Researcher: The SsgA family sporulation/cell division regulator from Pseudonocardiaceae offers exposed strand backbone beside helices bearing both oily and acidic side chains. How does a binder satisfy hydrogen bonds, cover nonpolar surface and accommodate charge all at once?

The target is: MAAACVERVFTVSLFSAPGSEAVRCRGLVDVVLRYAAADPYAVALSFAVAPRVGWRVSRELLTNGLSGPVGIGDVKVFPGPARVRIELASPTGRAAIFVHRTDLEKAIAATERLVRPGSEYVRIDWDRELSSLGVA

The starting 83-residue minibinder is: NRRRLFFGFNFRGVSEREFREIMKEPVQAFLAELEAFYLRRAAGAPDPEAAERRARELIRAELKPFLPEALKAWAYYGARPDD

Computed backbone of the complex, before any changes:
């Protein structure tokens, strides 16, 4: 079946550092936001850097981050009136991106038109998911 | 029982492949509990084959909501794509 999806490209300010070093401004970088109905709880962020870096981030986390600081793991979101700060942590380094608030809001709204919040579970093929976990 | 299956899970740094591997055992344990409950009752029914089919429907209905909570929790930690 053809998968329904949303794709947005927008420009962010990027700060990053390996390990525990202080972050440095890396300038402006394009980010591709992709959302697929088949993976309805998450958004894929792909950063146009060398090597290319991708992150899978909760849609709900991004939405909640528009209203107050959120994050329990390697992704944290801090709201602002003009820009939203998204912090990304991994064992090899840390990054912070600043995305225009309206760009993020429009992208989230597009994903919500594809799959309504609260209805995500209807998009998952549960028989297939259960089979992949060993359930006959 | 479903709450115990998620108790103490920390999905920090867990890839999609790792998440699915981690989830196999809890899902199979919950399935075993559901089978013990529903299939025992079906075995005593007047039409055991029909009762078993109904029991299997109920088992899957209880099992299916289990995964959305795990998927939501895992997504909230964030992850890099599988290599």
């Amino acid at each position: 079946m053809a998968a329904a999806c949303v794709e947005r490209v927008f420009t962010v300010s990027l700060f990053s550092a390996p390990g525990s070093e202080a972050v440095r401004c890396r300038g402006l970088v394009d980010v591709v936001l992709r959302y697929a109905a088949a993976d309805p709880y998450a958004v894929a962020l792909s950063f146009a850097v060398a090597p290319r870096v991708g992150w899978r981030v909760s849609r709900e986390l991004l939405t909640n981050g528009l209203s107050g600081p959120v994050g329990i793991g390697d992704v944290k979101v801090f709201p602002g009136p003009a820009r939203v700060r998204i912090e990304l942590a991994s064992p090899t380094g840390r990054a912070a991106i600043f995305v225009h608030r309206t760009d993020l809001e429009k992208a989230i709204a597009a994903t919500e038109r594809l799959v309504r919040p609260g209805s995500e579970y209807v998009r998952i093929d549960w028989d297939r998911e259960l089979s992949s976990l060993g359930v006959a | 029982n479903r709450r115990r299956l998620f108790f103490g899970f920390n999905f920090r740094g867990v890839s999609e492949r790792e998440f699915r591997e981690i989830m196999k055992e809890p899902v199979q344990a919950f399935l075993a509990e559901l089978e013990a409950f529903y299939l025992r009752r079906a075995a005593g029914a007047p039409d055991p084959e029909a009762a078993e089919r109904r029991a299997r429907e109920l088992i899957r209905a209880e099992l299916k909501p289990f995964l959305p909570e795990a998927l939501k929790a895992w997504a909230y930690y964030g992850a890099r794509p599988d290599d």

Modeller: Initially, the binder's two helices lie against target W126, L130 and L133, while the end of its second helix and the following loop make backbone hydrogen bonds to target R56, S58 and D74. All structures and binding effects here are computed, not measured, and may be mistaken.

Researcher: What does G78D do, in the binder's tail loop?

Modeller: It is predicted to impair binding. Glycine only grazes target R56 and V75, yet aspartate leaves no reliable model of the complex. Perhaps the chain needs glycine's flexibility or small size here.

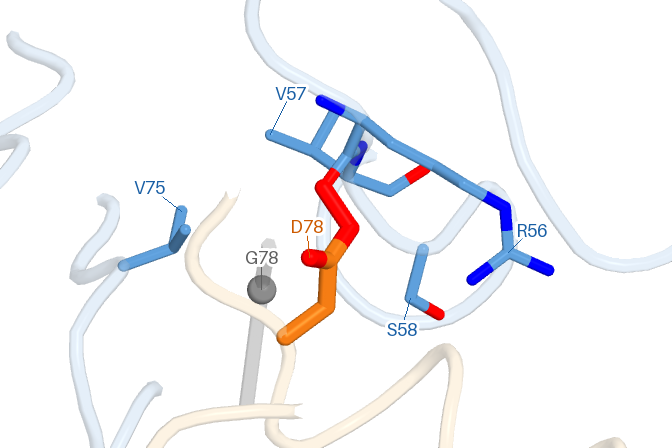
G78D near target R56, V57, S58 and V75, with the old side chain gray, the new one orange and target residues blue. In every panel, a dashed line is a polar contact in that particular model; a bond that most other predictions lack is treated as absent in the text.

Researcher: And A75Y, in the second helix?

Modeller: That variant underperforms in silico. Alanine rests against target S58, and their backbones share a hydrogen bond. With tyrosine the placement becomes uncertain, suggesting that a ring cannot fit where the chains approach so closely.

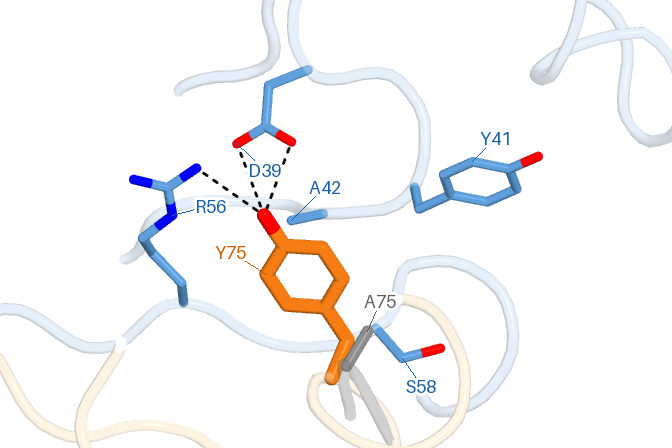
A75Y with target D39, Y41, A42, R56 and S58.

Researcher: How about W74R+P81L, in that helix and the tail?

Modeller: A predicted gain, and it becomes the running best. Tryptophan lies against target R56, which arginine hardly reaches. Proline touches only target G54, whereas leucine spans G54, W55 and R56 and hydrogen-bonds to the G54 backbone. Leucine has the backbone NH that proline lacks, which may help, but neither swap is tested alone. Elsewhere, the binder gains packing on target Y121 and I124 and loses some polar contacts, including its R12 salt bridge to target D74.

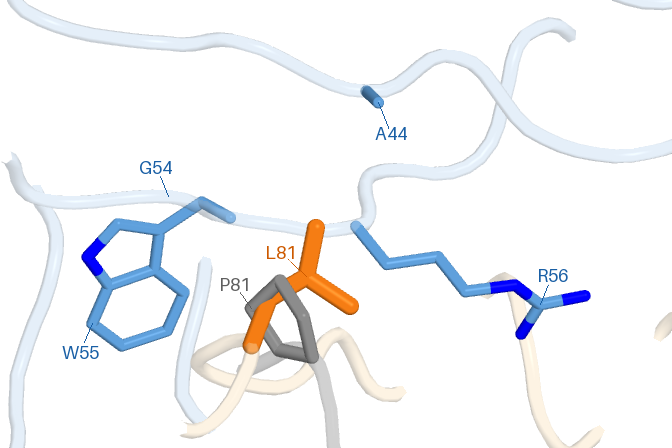
The P81L swap with target A44, G54, W55 and R56.

Researcher: What happens with K64V, in the second helix?

Modeller: It is predicted to be harmful. Lysine leans on target W126, and with valine no dependable pose emerges. A short, branched side chain probably reaches the ring less easily, and it also suits helices less well.

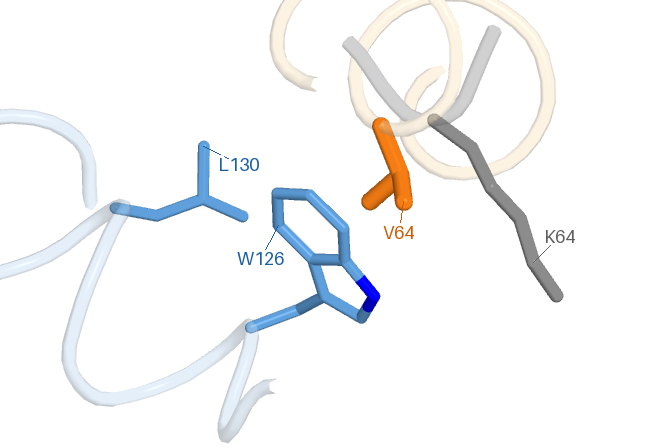
K64V with target W126 and L130.

Researcher: And R60K, a helical turn earlier?

Modeller: It is predicted to be harmless, with no gain, so arginine stays. Arginine forms a salt bridge with target D127 and touches L130, while lysine holds no lasting contact. Those interactions therefore seem dispensable.

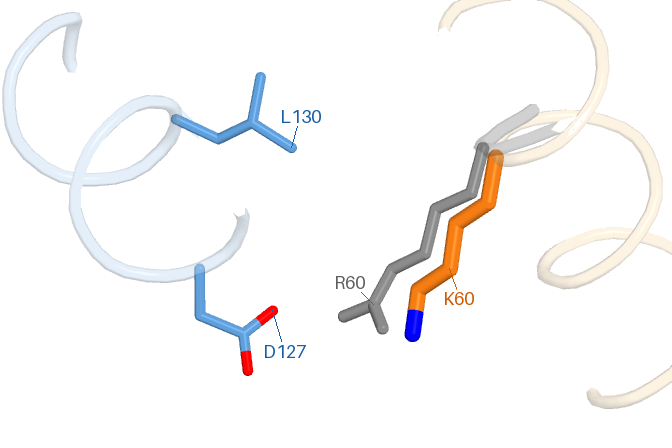
R60K with target D127 and L130.

Researcher: What about A79L, in the tail?

Modeller: It is predicted to diminish binding. Alanine pairs its backbone with that of target R56, and with leucine the model cannot place the binder confidently. The extra bulk may disturb that pairing.

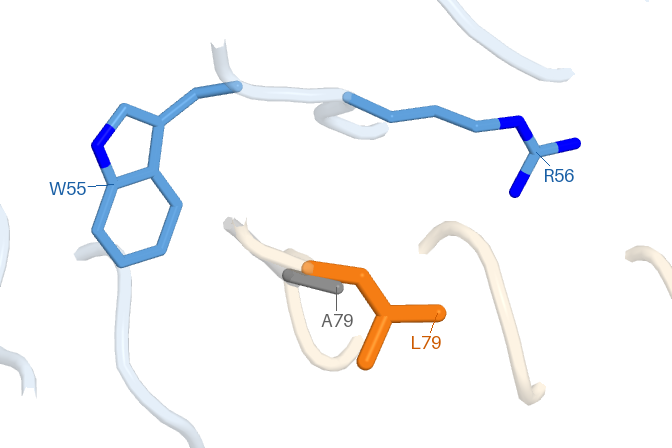
A79L with target W55 and R56.

Researcher: And R12L+A79Y, in separate loops?

Modeller: A large predicted loss. In the running best, binder R12 hydrogen-bonds to the backbone of target G73, though it sits near positively charged K76, and binder A79 pairs with target R56. The variant has no trustworthy pose. Crowding at 79 would fit the leucine result, but removing the arginine could also contribute.

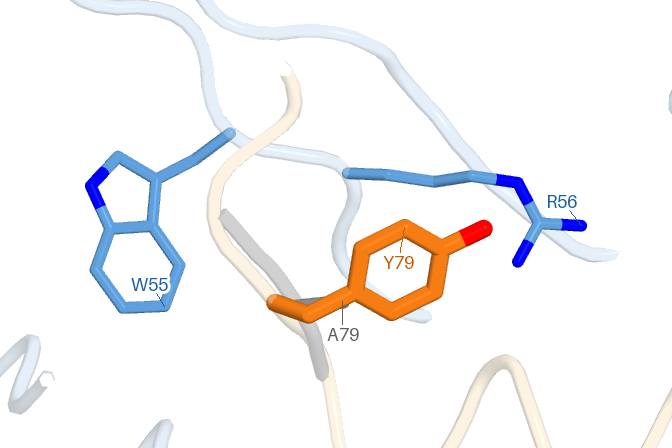
The A79Y swap with target W55 and R56.

Researcher: How does P68A fare, within the second helix?

Modeller: It is predicted to boost binding greatly and becomes the running best. Proline touches target Y121, I124 and W126, while alanine keeps only W126. Binder R12 regains its salt bridge to target D74, and binder R20 meets target L133, though binder L71 leaves I124. The local contacts do not explain the gain. Plausibly, replacing proline restores a helical hydrogen bond and lets the helix sit better.

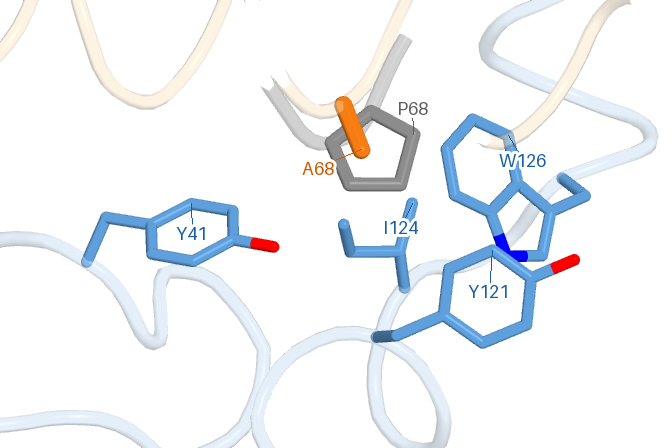
P68A with target Y41, Y121, I124 and W126.

Researcher: What about A68F at the same position?

Modeller: It underperforms badly in silico. Phenylalanine adds target Y41, Y121 and I124 to alanine's contact with W126, but touching more is not necessarily fitting better. The ring may prop the helix out of position. Considering proline too, I infer that this spot prefers a small, helix-friendly residue.

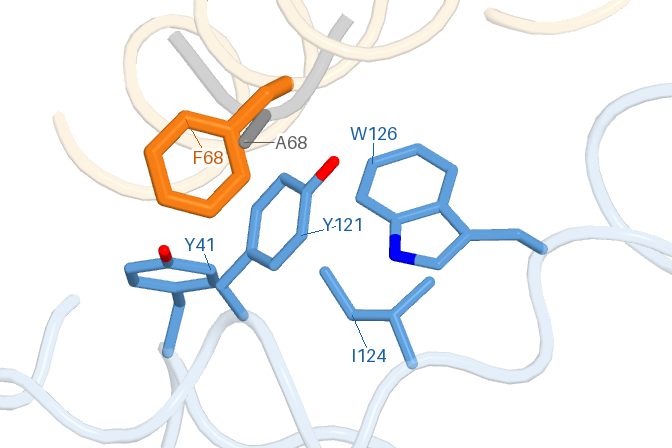
A68F with target Y41, Y121, I124 and W126.

Researcher: And Y77H, at the end of that helix?

Modeller: A predicted loss. Both residues touch target I72 and make a backbone hydrogen bond with D74, but histidine gives up tyrosine's contact with G73. Its smaller, more polar ring probably covers this target loop less well.

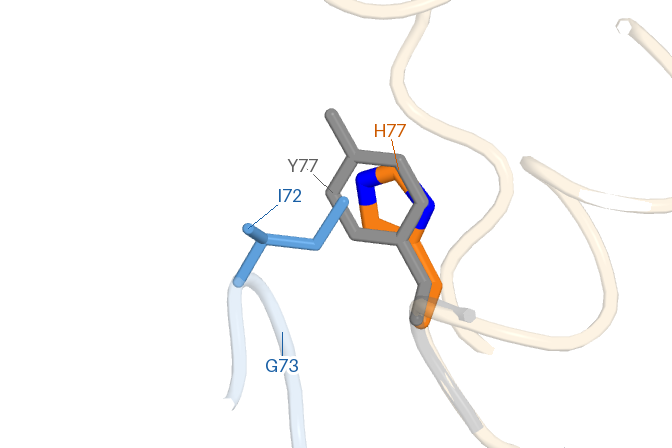
Y77H with target I72 and G73.

Researcher: What does R80V do in the tail?

Modeller: It is predicted to impair binding. Arginine and valine both rest on target W55, so the contacts offer no clear explanation. Arginine's long chain and flat, charged tip may simply suit tryptophan better.

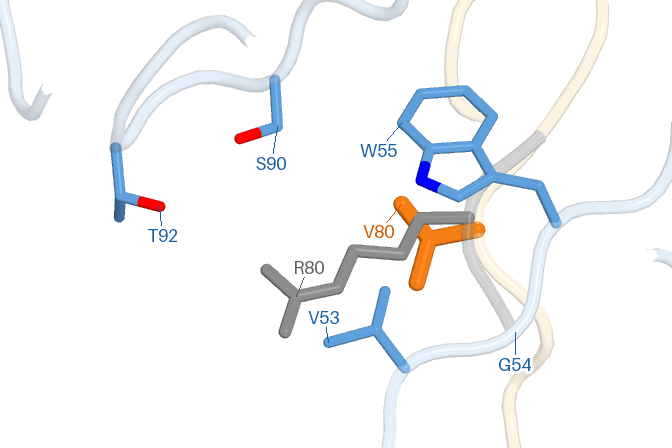
R80V with target V53, G54, W55, S90 and T92.

Researcher: And R3L+Y77V, near opposite ends of the binder?

Modeller: The pair is predicted to be harmful. Binder R3 just brushes target N64, and leucine finds no stable partner. Valine at 77 keeps the backbone bond to target D74 and adds another to V75, but loses the packing on I72 and G73. Salt bridges shift too: binder R12 leaves target D74, and binder E16 meets target R56. Reduced loop coverage would echo the histidine result, though the two swaps cannot be separated.

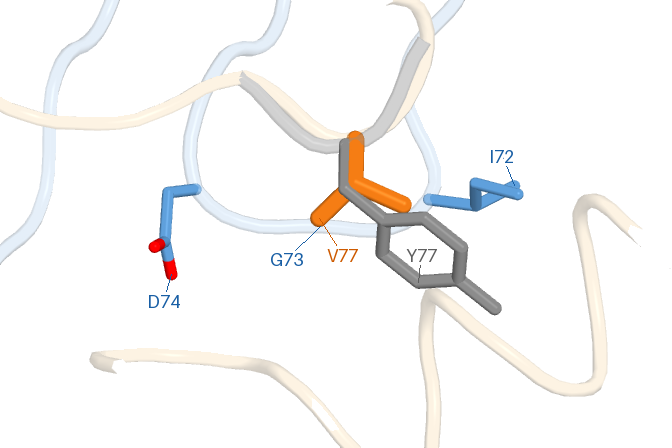
The Y77V swap with target I72, G73 and D74.

Researcher: How about L71M, in the second helix?

Modeller: It outperforms the running best in silico and replaces it. Leucine touches only target Y41, whereas methionine also reaches I124, W126 and E129. Its flexible, unbranched chain seems to follow this largely nonpolar surface better. The gain comes even though binder R20 loses its salt bridge to target E129 and binder E16 approaches that like charge.

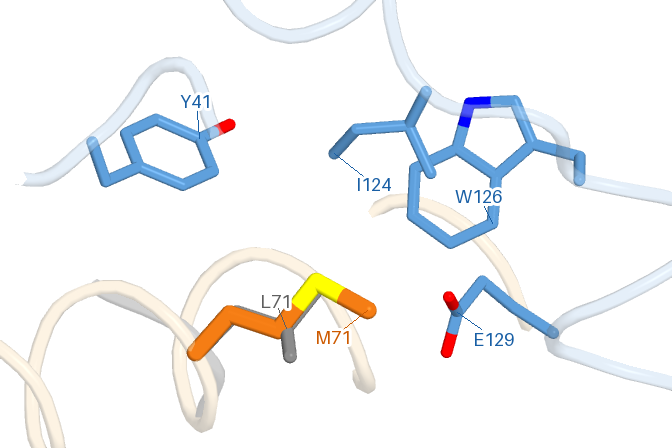
L71M with target Y41, I124, W126 and E129.

Researcher: And D83N, at the binder's C-terminus?

Modeller: Predicted binding is essentially unchanged, and aspartate stays. Neither residue keeps contact with the target, so this charge appears to matter little.

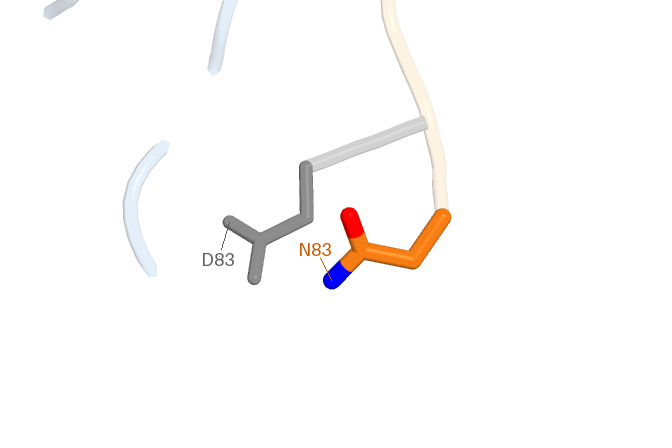
D83N, with the old binder laid onto the new pose and no target residue close enough to draw.

Researcher: What about A79T in the tail?

Modeller: It is predicted to be neutral, so alanine stays. Threonine preserves the backbone bond to target R56. Binder Y77 and R80 gain hydrogen bonds to target V75 and S90, respectively, while binder K24 slips off target L133. Alongside the leucine and tyrosine variants, this suggests that 79 has room for only a modest side chain.

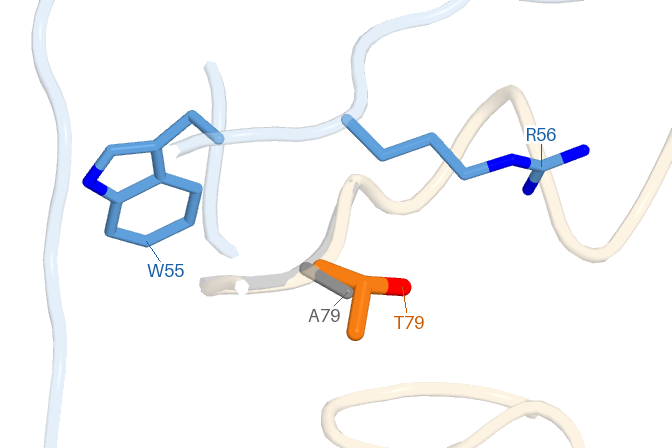
A79T with target W55 and R56.

Researcher: And K72L, in the second helix?

Modeller: It is predicted to diminish binding sharply. Both residues touch target Y41, and leucine also meets E60. Placing an oily group against that acid while removing a nearby positive charge may be costly, although lysine shows no salt bridge there, so the cause is uncertain.

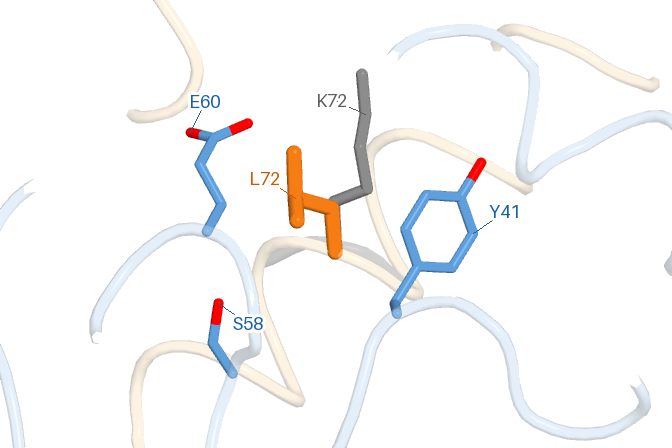
K72L with target Y41, S58 and E60.

Researcher: Which design comes out best overall?

Modeller: The one carrying W74R+P81L+P68A+L71M, which has a confidently modelled interface and is predicted to bind far better than the start.

Its sequence is: NRRRLFFGFNFRGVSEREFREIMKEPVQAFLAELEAFYLRRAAGAPDPEAAERRARELIRAELKPFLAEAMKARAYYGARLDD

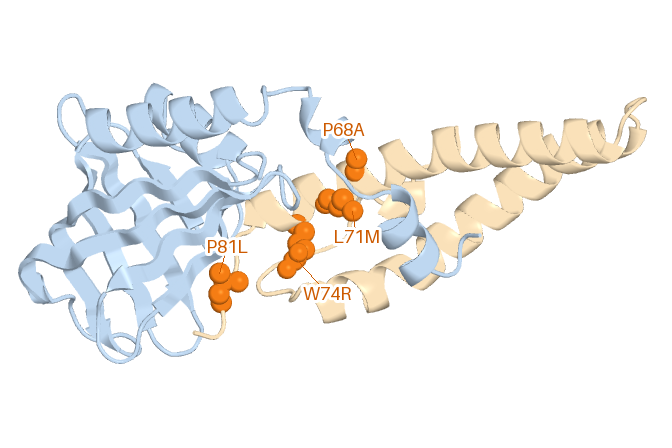
The whole final complex, with the target pale blue, the binder pale orange and side chains that differ from the start as orange spheres.

Researcher: So what does this target want from a binder?

Modeller: The predictions favor a regular helix against the target's patch of Y41, I124 and W126, with small alanine at binder 68, flexible methionine at 71 and lysines at 64 and 72. Binder V27, L63 and L67 cover target L133 and V135, though no swap tests them.

They also favor backbone hydrogen bonds from binder 75, 77, 79 and 81 to target S58, D74, R56 and G54, respectively. That stretch does best with alanine at 75, tyrosine at 77 over target I72, glycine at 78, alanine or threonine at 79, and arginine at 80 against target W55. Leucine at 81 is supported only together with arginine at 74.

The models argue against proline at 68, bulk at 68, 75 or 79, aspartate at 78, and trading the long basic side chains at 64, 72 or 80 for shorter oily ones. The salt bridge at 60 and the charge at 83 appear optional.